The target was a SnoaL-like protein from Actinomycetes.

Target sequence: MNQPTHSVTDRALGAEIAYAIAAQDAEALRRVLSTPVTFRAVTPRRFWDAETAVGAVDIILGTWFGPDKQVTEMTSLATDSVGDVKKVSYRLSVELESGPSVIEQVIYYAETDGQITDLRLVCSGFRPS

Starting minibinder sequence: EDYIILKKDGVKVEIEGDRAFIYVNDKYVETIWGLTKEQAEMVLDLIVDFFKKLGVKLIKEEQ

This is the structural model for those sequences.
Amino acid sequence: MNQPTHSVTDRALGAEIAYAIAAQDAEALRRVLSTPVTFRAVTPRRFWDAETAVGAVDIILGTWFGPDKQVTEMTSLATDSVGDVKKVSYRLSVELESGPSVIEQVIYYAETDGQITDLRLVCSGFRPS
Amino acid sequence: EDYIILKKDGVKVEIEGDRAFIYVNDKYVETIWGLTKEQAEMVLDLIVDFFKKLGVKLIKEEQ
Repeated sequence: MNQPTHSVTDRALGAEIAYAIAAQDAEALRRVLSTPVTFRAVTPRRFWDAETAVGAVDIILGTWFGPDKQVTEMTSLATDSVGDVKKVSYRLSVELESGPSVIEQVIYYAETDGQITDLRLVCSGFRPS
Repeated sequence: EDYIILKKDGVKVEIEGDRAFIYVNDKYVETIWGLTKEQAEMVLDLIVDFFKKLGVKLIKEEQ
């Protein structure tokens, strides 16, 4: 009977949000974000903002990684801190209608009570692979 | 060749080839696939604003 589970370690919320995005899992993504949340992001040609978890999820999973795109793999993930500012960076393989691609994103964030309350995302844009 | 350096209030984005390098207070923070110059300007504003909001002291570079 005794099947030890791995002890739960302090996995950064950055890893949780990265896994939620890579899984295209709206519920997991909403759970990691507070409402209100300050969401600000820069993609190659556009600035994006939202003030709620639902709004942020709509941008991320409704537009960037929408139903016409399939994330197939997270090929890198790194978490770190810059002073008191936390960050996560990751690379995703994504199948677009135009063919296979890769994308990198970096999120700088702050958290309270187990949720991200403020984040700033820098996005490389999709690159053919 | 695309070599561009943009700075604001202790944050630097250096674009070299197909990579962008982000520094805060002269410390390397992140590498990301290439940003356009316009995108890098927005990234500087984004990061400076965020760090200031969180009370992180940004050290201006000398002129």

Every structure and outcome here reflects how a computational model saw the interface, and none was measured at the bench.

The first candidate put R19L into the starting design, which served as the template (the best design so far), and it ranked lower. R19, on the binder's third strand, had formed a salt bridge with target E104, whereas leucine found no lasting contact. Losing the charge pair probably explained the drop.

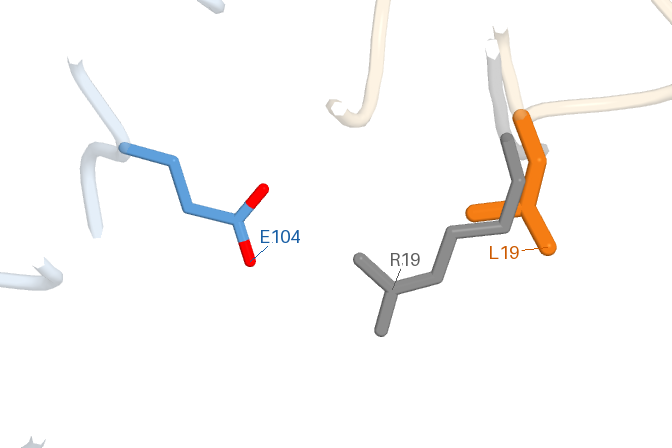
R19L beside target E104, with the old side chain in gray, the new one in orange and the target in blue. The close-ups each come from a single predicted structure, whose polar contacts are dashed; the text follows the consensus of the predictions, so the two can differ.

I32E, on the binder's fourth strand, had a strongly negative predicted effect. Isoleucine had rested against target E104, V122, C123 and S124, but glutamate made no stable contact, and the bridge from binder R19 to target E104 disappeared too. A carboxylate was probably a poor match for a partly nonpolar site with an acid already beside it.

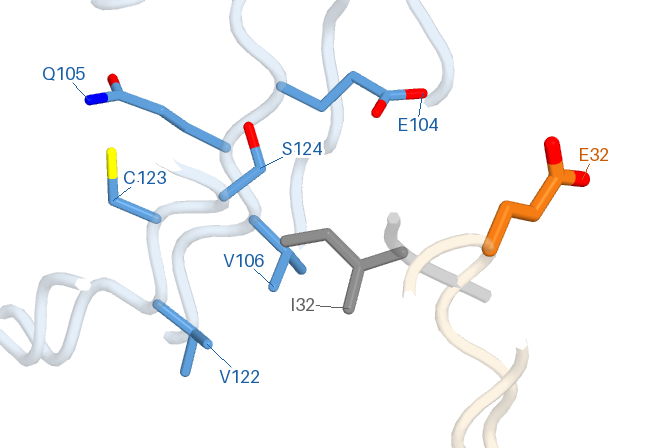
I32E among target E104, V106, V122, C123 and S124.

With W33K, the candidate ranked far lower. Tryptophan had spread across target R91, V102, E104 and R127. Lysine kept the backbone hydrogen bond to E104 but packed only against R127, bringing like charges together, and binder R19 lost its salt bridge. Reduced packing and repulsion may both have contributed.

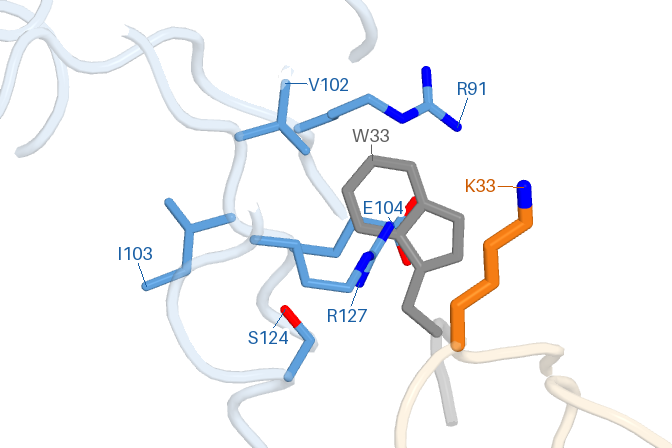
W33K with target R91, V102, E104 and R127.

L46I, on the binder's helix, left the ranking essentially unchanged and was not kept. Leucine had touched target R40 and R120, while isoleucine lay against V42, F47 and R120 and made a backbone hydrogen bond to R120. Contacts also appeared elsewhere, including a salt bridge from binder D49 to target R40, without a net benefit. The site seemed to accept either aliphatic shape.

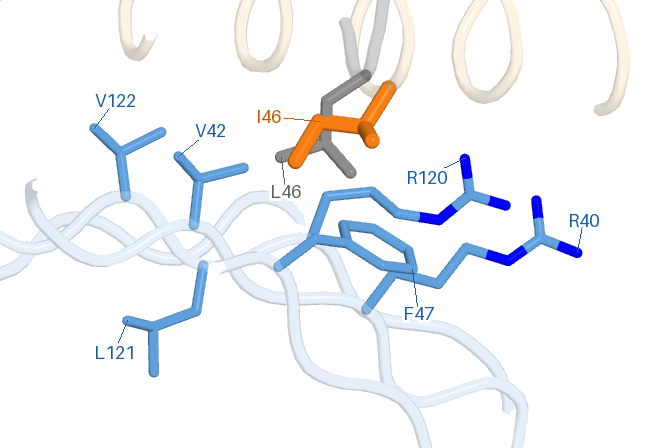
L46I with target R40, V42, F47 and R120.

The predicted effect of E30D+F50E was strongly negative. In the template, binder E30 had formed a salt bridge with target K87, hydrogen-bonded to S89 and touched V106, while binder F50 had nestled among target V85, Y108, Y109, D118 and R120. The candidate could not be placed reliably on the target. Either the shorter reach of aspartate or the replacement of a ring by an acid near D118 could have been responsible.

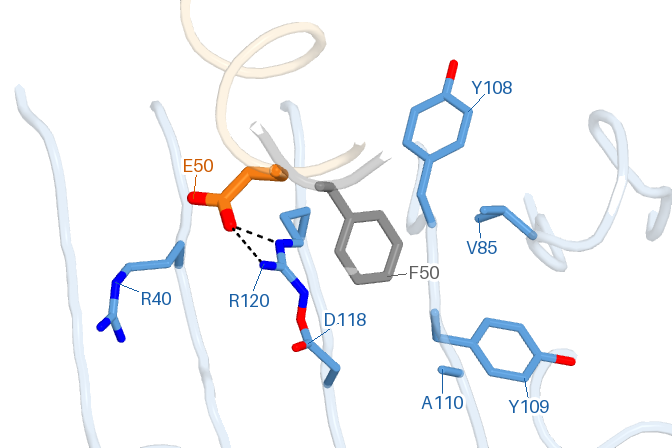
F50E with target V85, Y108, Y109, D118 and R120.

W33S+F50Y ranked far below the template. Tyrosine preserved the phenylalanine's contacts and added a hydrogen bond to the backbone of target A110. Serine hydrogen-bonded to target E104 and still touched R127, but gave up the tryptophan's packing against R91 and V102. Binder R19 also lost its bridge, and binder L54 left target A110. The small serine looked the likelier cause, although neither mutation was tried alone.

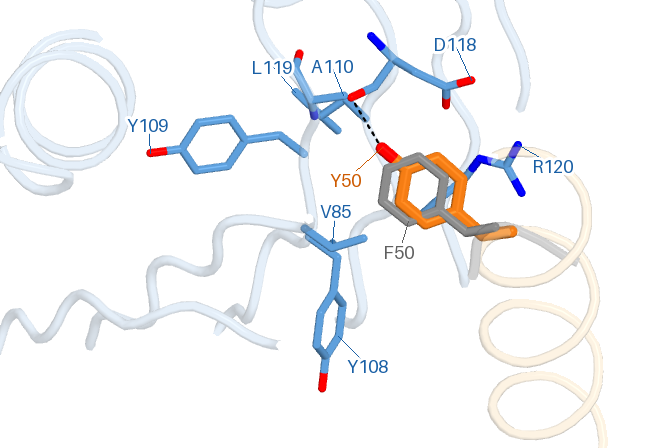
F50Y with target V85, Y108, A110, D118 and R120.

For M42W, on the helix, the predicted effect was negative. Methionine had touched target V42, and tryptophan kept that contact while extending to R45 and R46. Binder D49 also gained a bridge to target R40. These contacts did not explain the decline, but they showed that touching more of the target was no guarantee of a higher rank.

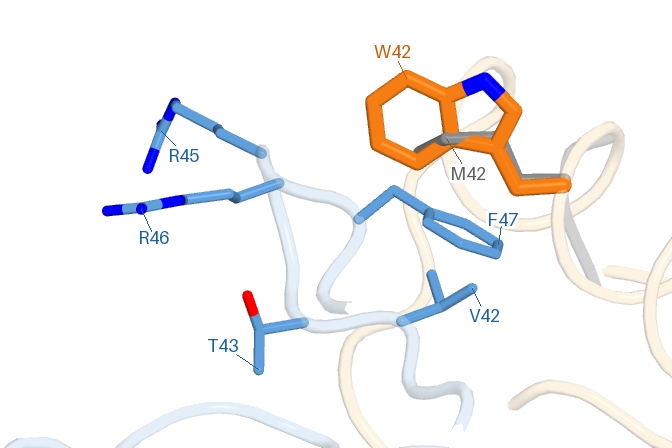
M42W next to target V42, R45 and R46.

E30A+I32A ranked far lower. No trustworthy arrangement of the complex emerged, so new contacts could not be read. The alanines removed both the carboxylate that had engaged target K87 and S89 and the branched side chain that had lain against E104 and V122 through S124. Together, these losses probably left the binder's fourth strand poorly anchored.

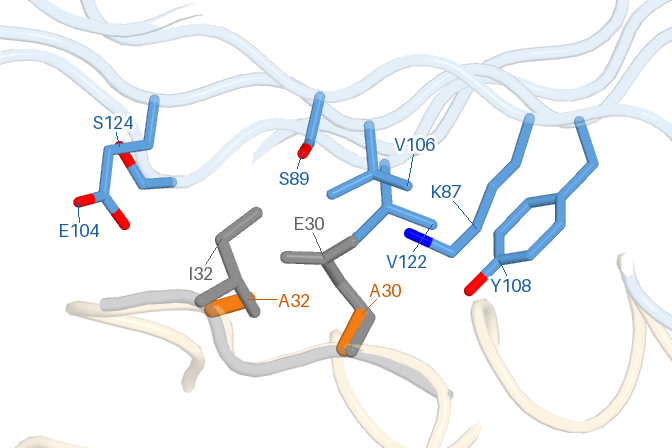
E30A+I32A laid onto the template's pose, with target K87, S89, E104, V122 and S124.

Combining the helix mutations L46Y+F50N gave a strongly negative predicted effect. Leucine had lain against target R40 and R120, and phenylalanine against the patch around V85 and Y108, but the candidate's position on the target was uncertain. Tyrosine may have crowded its site, or asparagine may have been too small and polar to stand in for a ring.

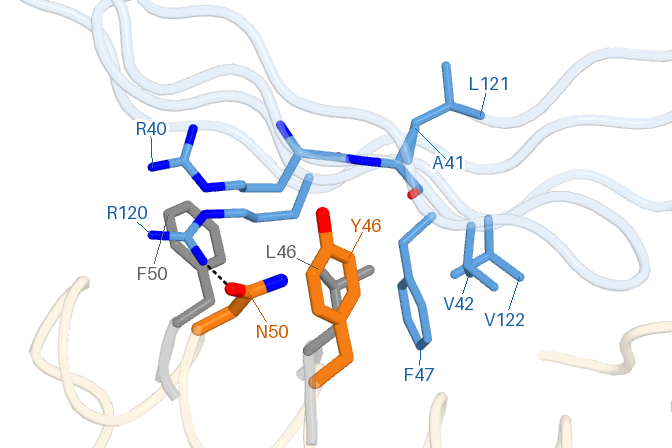
L46Y+F50N with target R40, V42, F47 and R120.

E30Y on its own ranked far lower. The glutamate's contacts with target K87, S89 and V106 gave way to a complex too uncertain to interpret. Because nothing else was mutated, this pointed to binder position 30 itself, where a bulky, neutral ring apparently could not replace an acid facing a lysine.

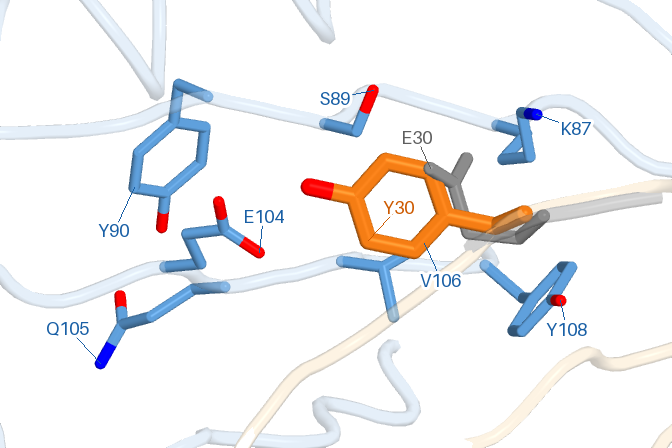
E30Y near target K87, S89 and V106.

D49E had a positive predicted effect and was carried forward in the new template. From the binder's helix, aspartate had formed a salt bridge with target R120, and glutamate kept it while also pairing with R40. The extra methylene probably let the same charge sit more comfortably between the arginines.

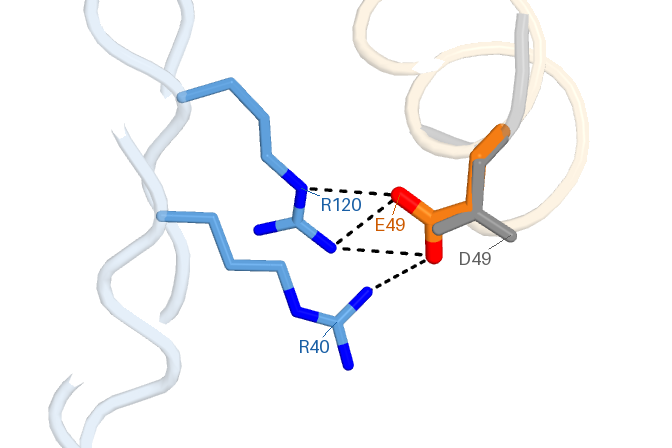
D49E with target R40 and R120.

Against this template, E30R+L54Y ranked far lower. Arginine lost the bridge to target K87, instead touching S89 and E104 and hydrogen-bonding to the backbone of Y90, close to the like charge of R91. Neighboring binder V29 lost its backbone hydrogen bond to target K87 and its packing against V82 and Y108. On the helix, tyrosine kept the leucine's contact with target A110 but traded V85 for packing and a hydrogen bond with D118. The disturbed strand suggested that the charge reversal did more harm, though the effects were not separated.

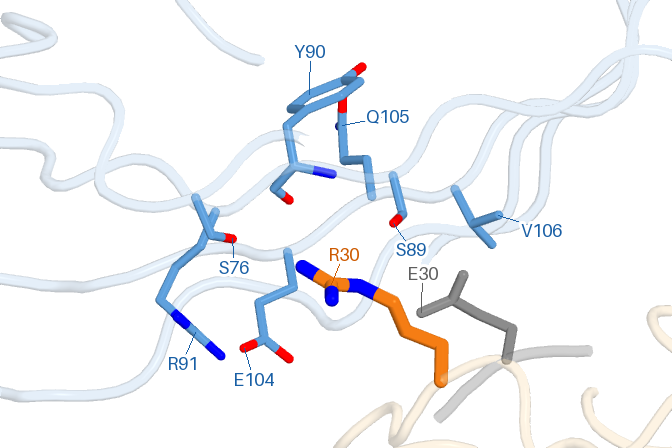
E30R with target S89, Y90, R91 and E104.

The predicted effect of I32L was negative. Leucine still met target E104 and V122 but no longer reached C123 or S124. Since these side chains are isomers of similar hydrophobicity, the site appeared sensitive to shape, preferring isoleucine's branch close to the backbone.

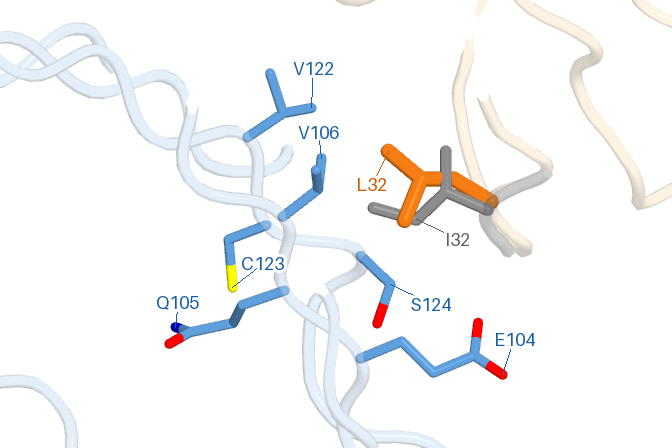
I32L with target E104, V122, C123 and S124.

A candidate carrying I32V+F50T ranked far below the template. Of the isoleucine's partners, valine retained only target V122, while threonine held on to Y108 and R120 but lost V85, Y109 and D118. The hydrogen bond from binder E30 to target S89 vanished, as did the backbone bond from binder W33 to target E104. Both smaller side chains probably underfilled their sites, with the share of each unknown.

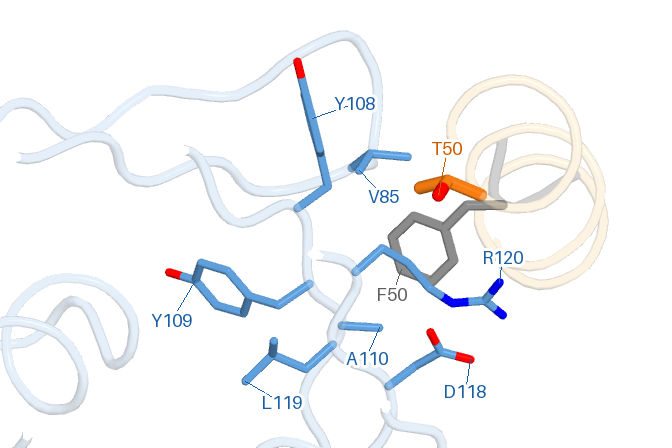
F50T with target V85, Y108, Y109, D118 and R120.

W33Q+F50E produced a strongly negative predicted effect. The tryptophan had covered target V102, E104 and R127, and the phenylalanine the patch around V85 and Y108. With polar side chains at both positions, the binder had no dependable placement. This echoed the earlier candidate containing F50E, although each time another mutation could have been to blame.

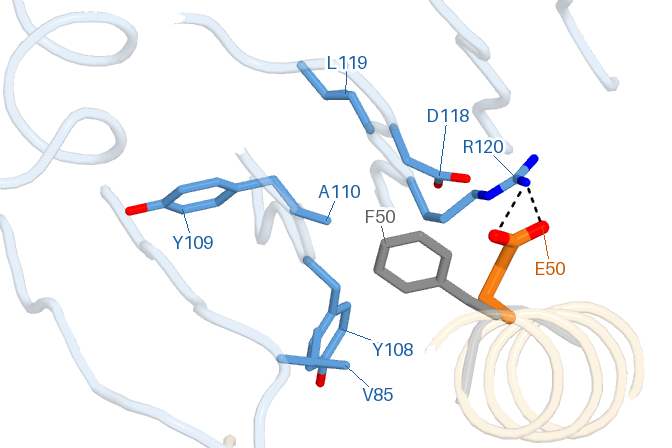
F50E with target V85, Y108, A110, D118 and R120.

With D18E+I32G, the design ranked far lower. In a binder loop, glutamate maintained the salt bridge to target R127 that D18 made in this template. Glycine, however, only grazed target S124, leaving the rest of the isoleucine's site uncovered, and binder W33 lost its backbone hydrogen bond to target E104. Given the earlier single mutations at position 32, the missing side chain was the more plausible cause.

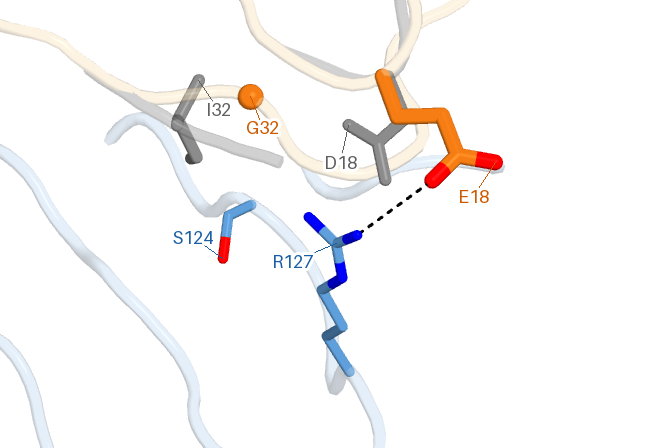
D18E+I32G with target S124 and R127, the old binder laid onto the new pose.

W33M+L54Q ranked higher, and both mutations joined the template. Methionine preserved the tryptophan's packing against target V102, E104 and R127 and the backbone hydrogen bond to E104, while also reaching I103 and S124. Binder I32 gained a contact with target V106. Glutamine at position 54 stayed against target V85 but lost A110. A flexible, nonpolar methionine may have followed the surface better than a rigid ring, but the gain could be credited only to the pair.

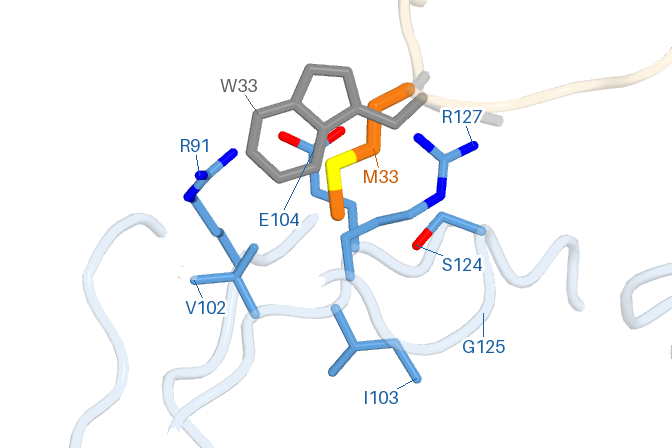
W33M with target V102, I103, E104, S124 and R127.

The best design overall was D49E+W33M+L54Q, which ranked far higher than the start and had a confidently predicted interface.

Final sequence: EDYIILKKDGVKVEIEGDRAFIYVNDKYVETIMGLTKEQAEMVLDLIVEFFKKQGVKLIKEEQ

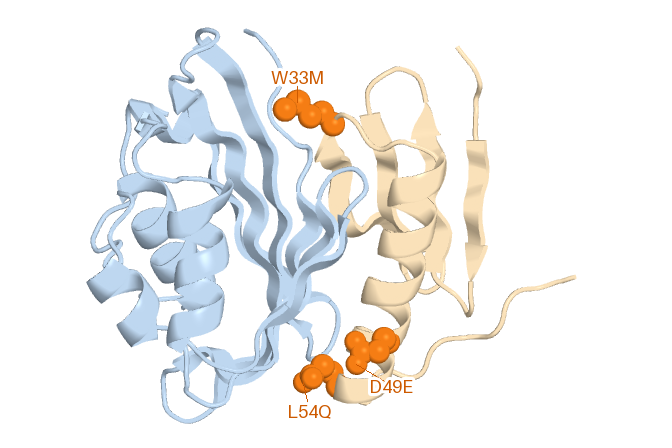
The whole final complex, with the target in pale blue, the binder in pale orange and the side chains that differ from the start as orange spheres.

The predictions favored a binder that met this target with both a strand and a helix. On the strand, they favored glutamate at position 30 facing target K87, isoleucine at 32 against V122 through S124, and a sizable nonpolar residue at 33 across V102, E104 and R127, with methionine there in the best design. Backbone hydrogen bonds from binder positions 29 and 33 supported this strand, and binder R19 supplied a positive charge for target E104.

On the helix, they favored leucine or isoleucine at 46, glutamate at 49 to reach target R40 and R120, and keeping phenylalanine at 50 against target V85 and Y108, although position 50 was only ever mutated alongside another. Glutamine was acceptable at 54 in the company of M33. The changes to avoid were removing the charge at binder 19 or 30, shrinking, reshaping or charging 32, placing lysine at 33 or tryptophan at 42, and probably putting small or acidic polar residues at 50 or serine at 33.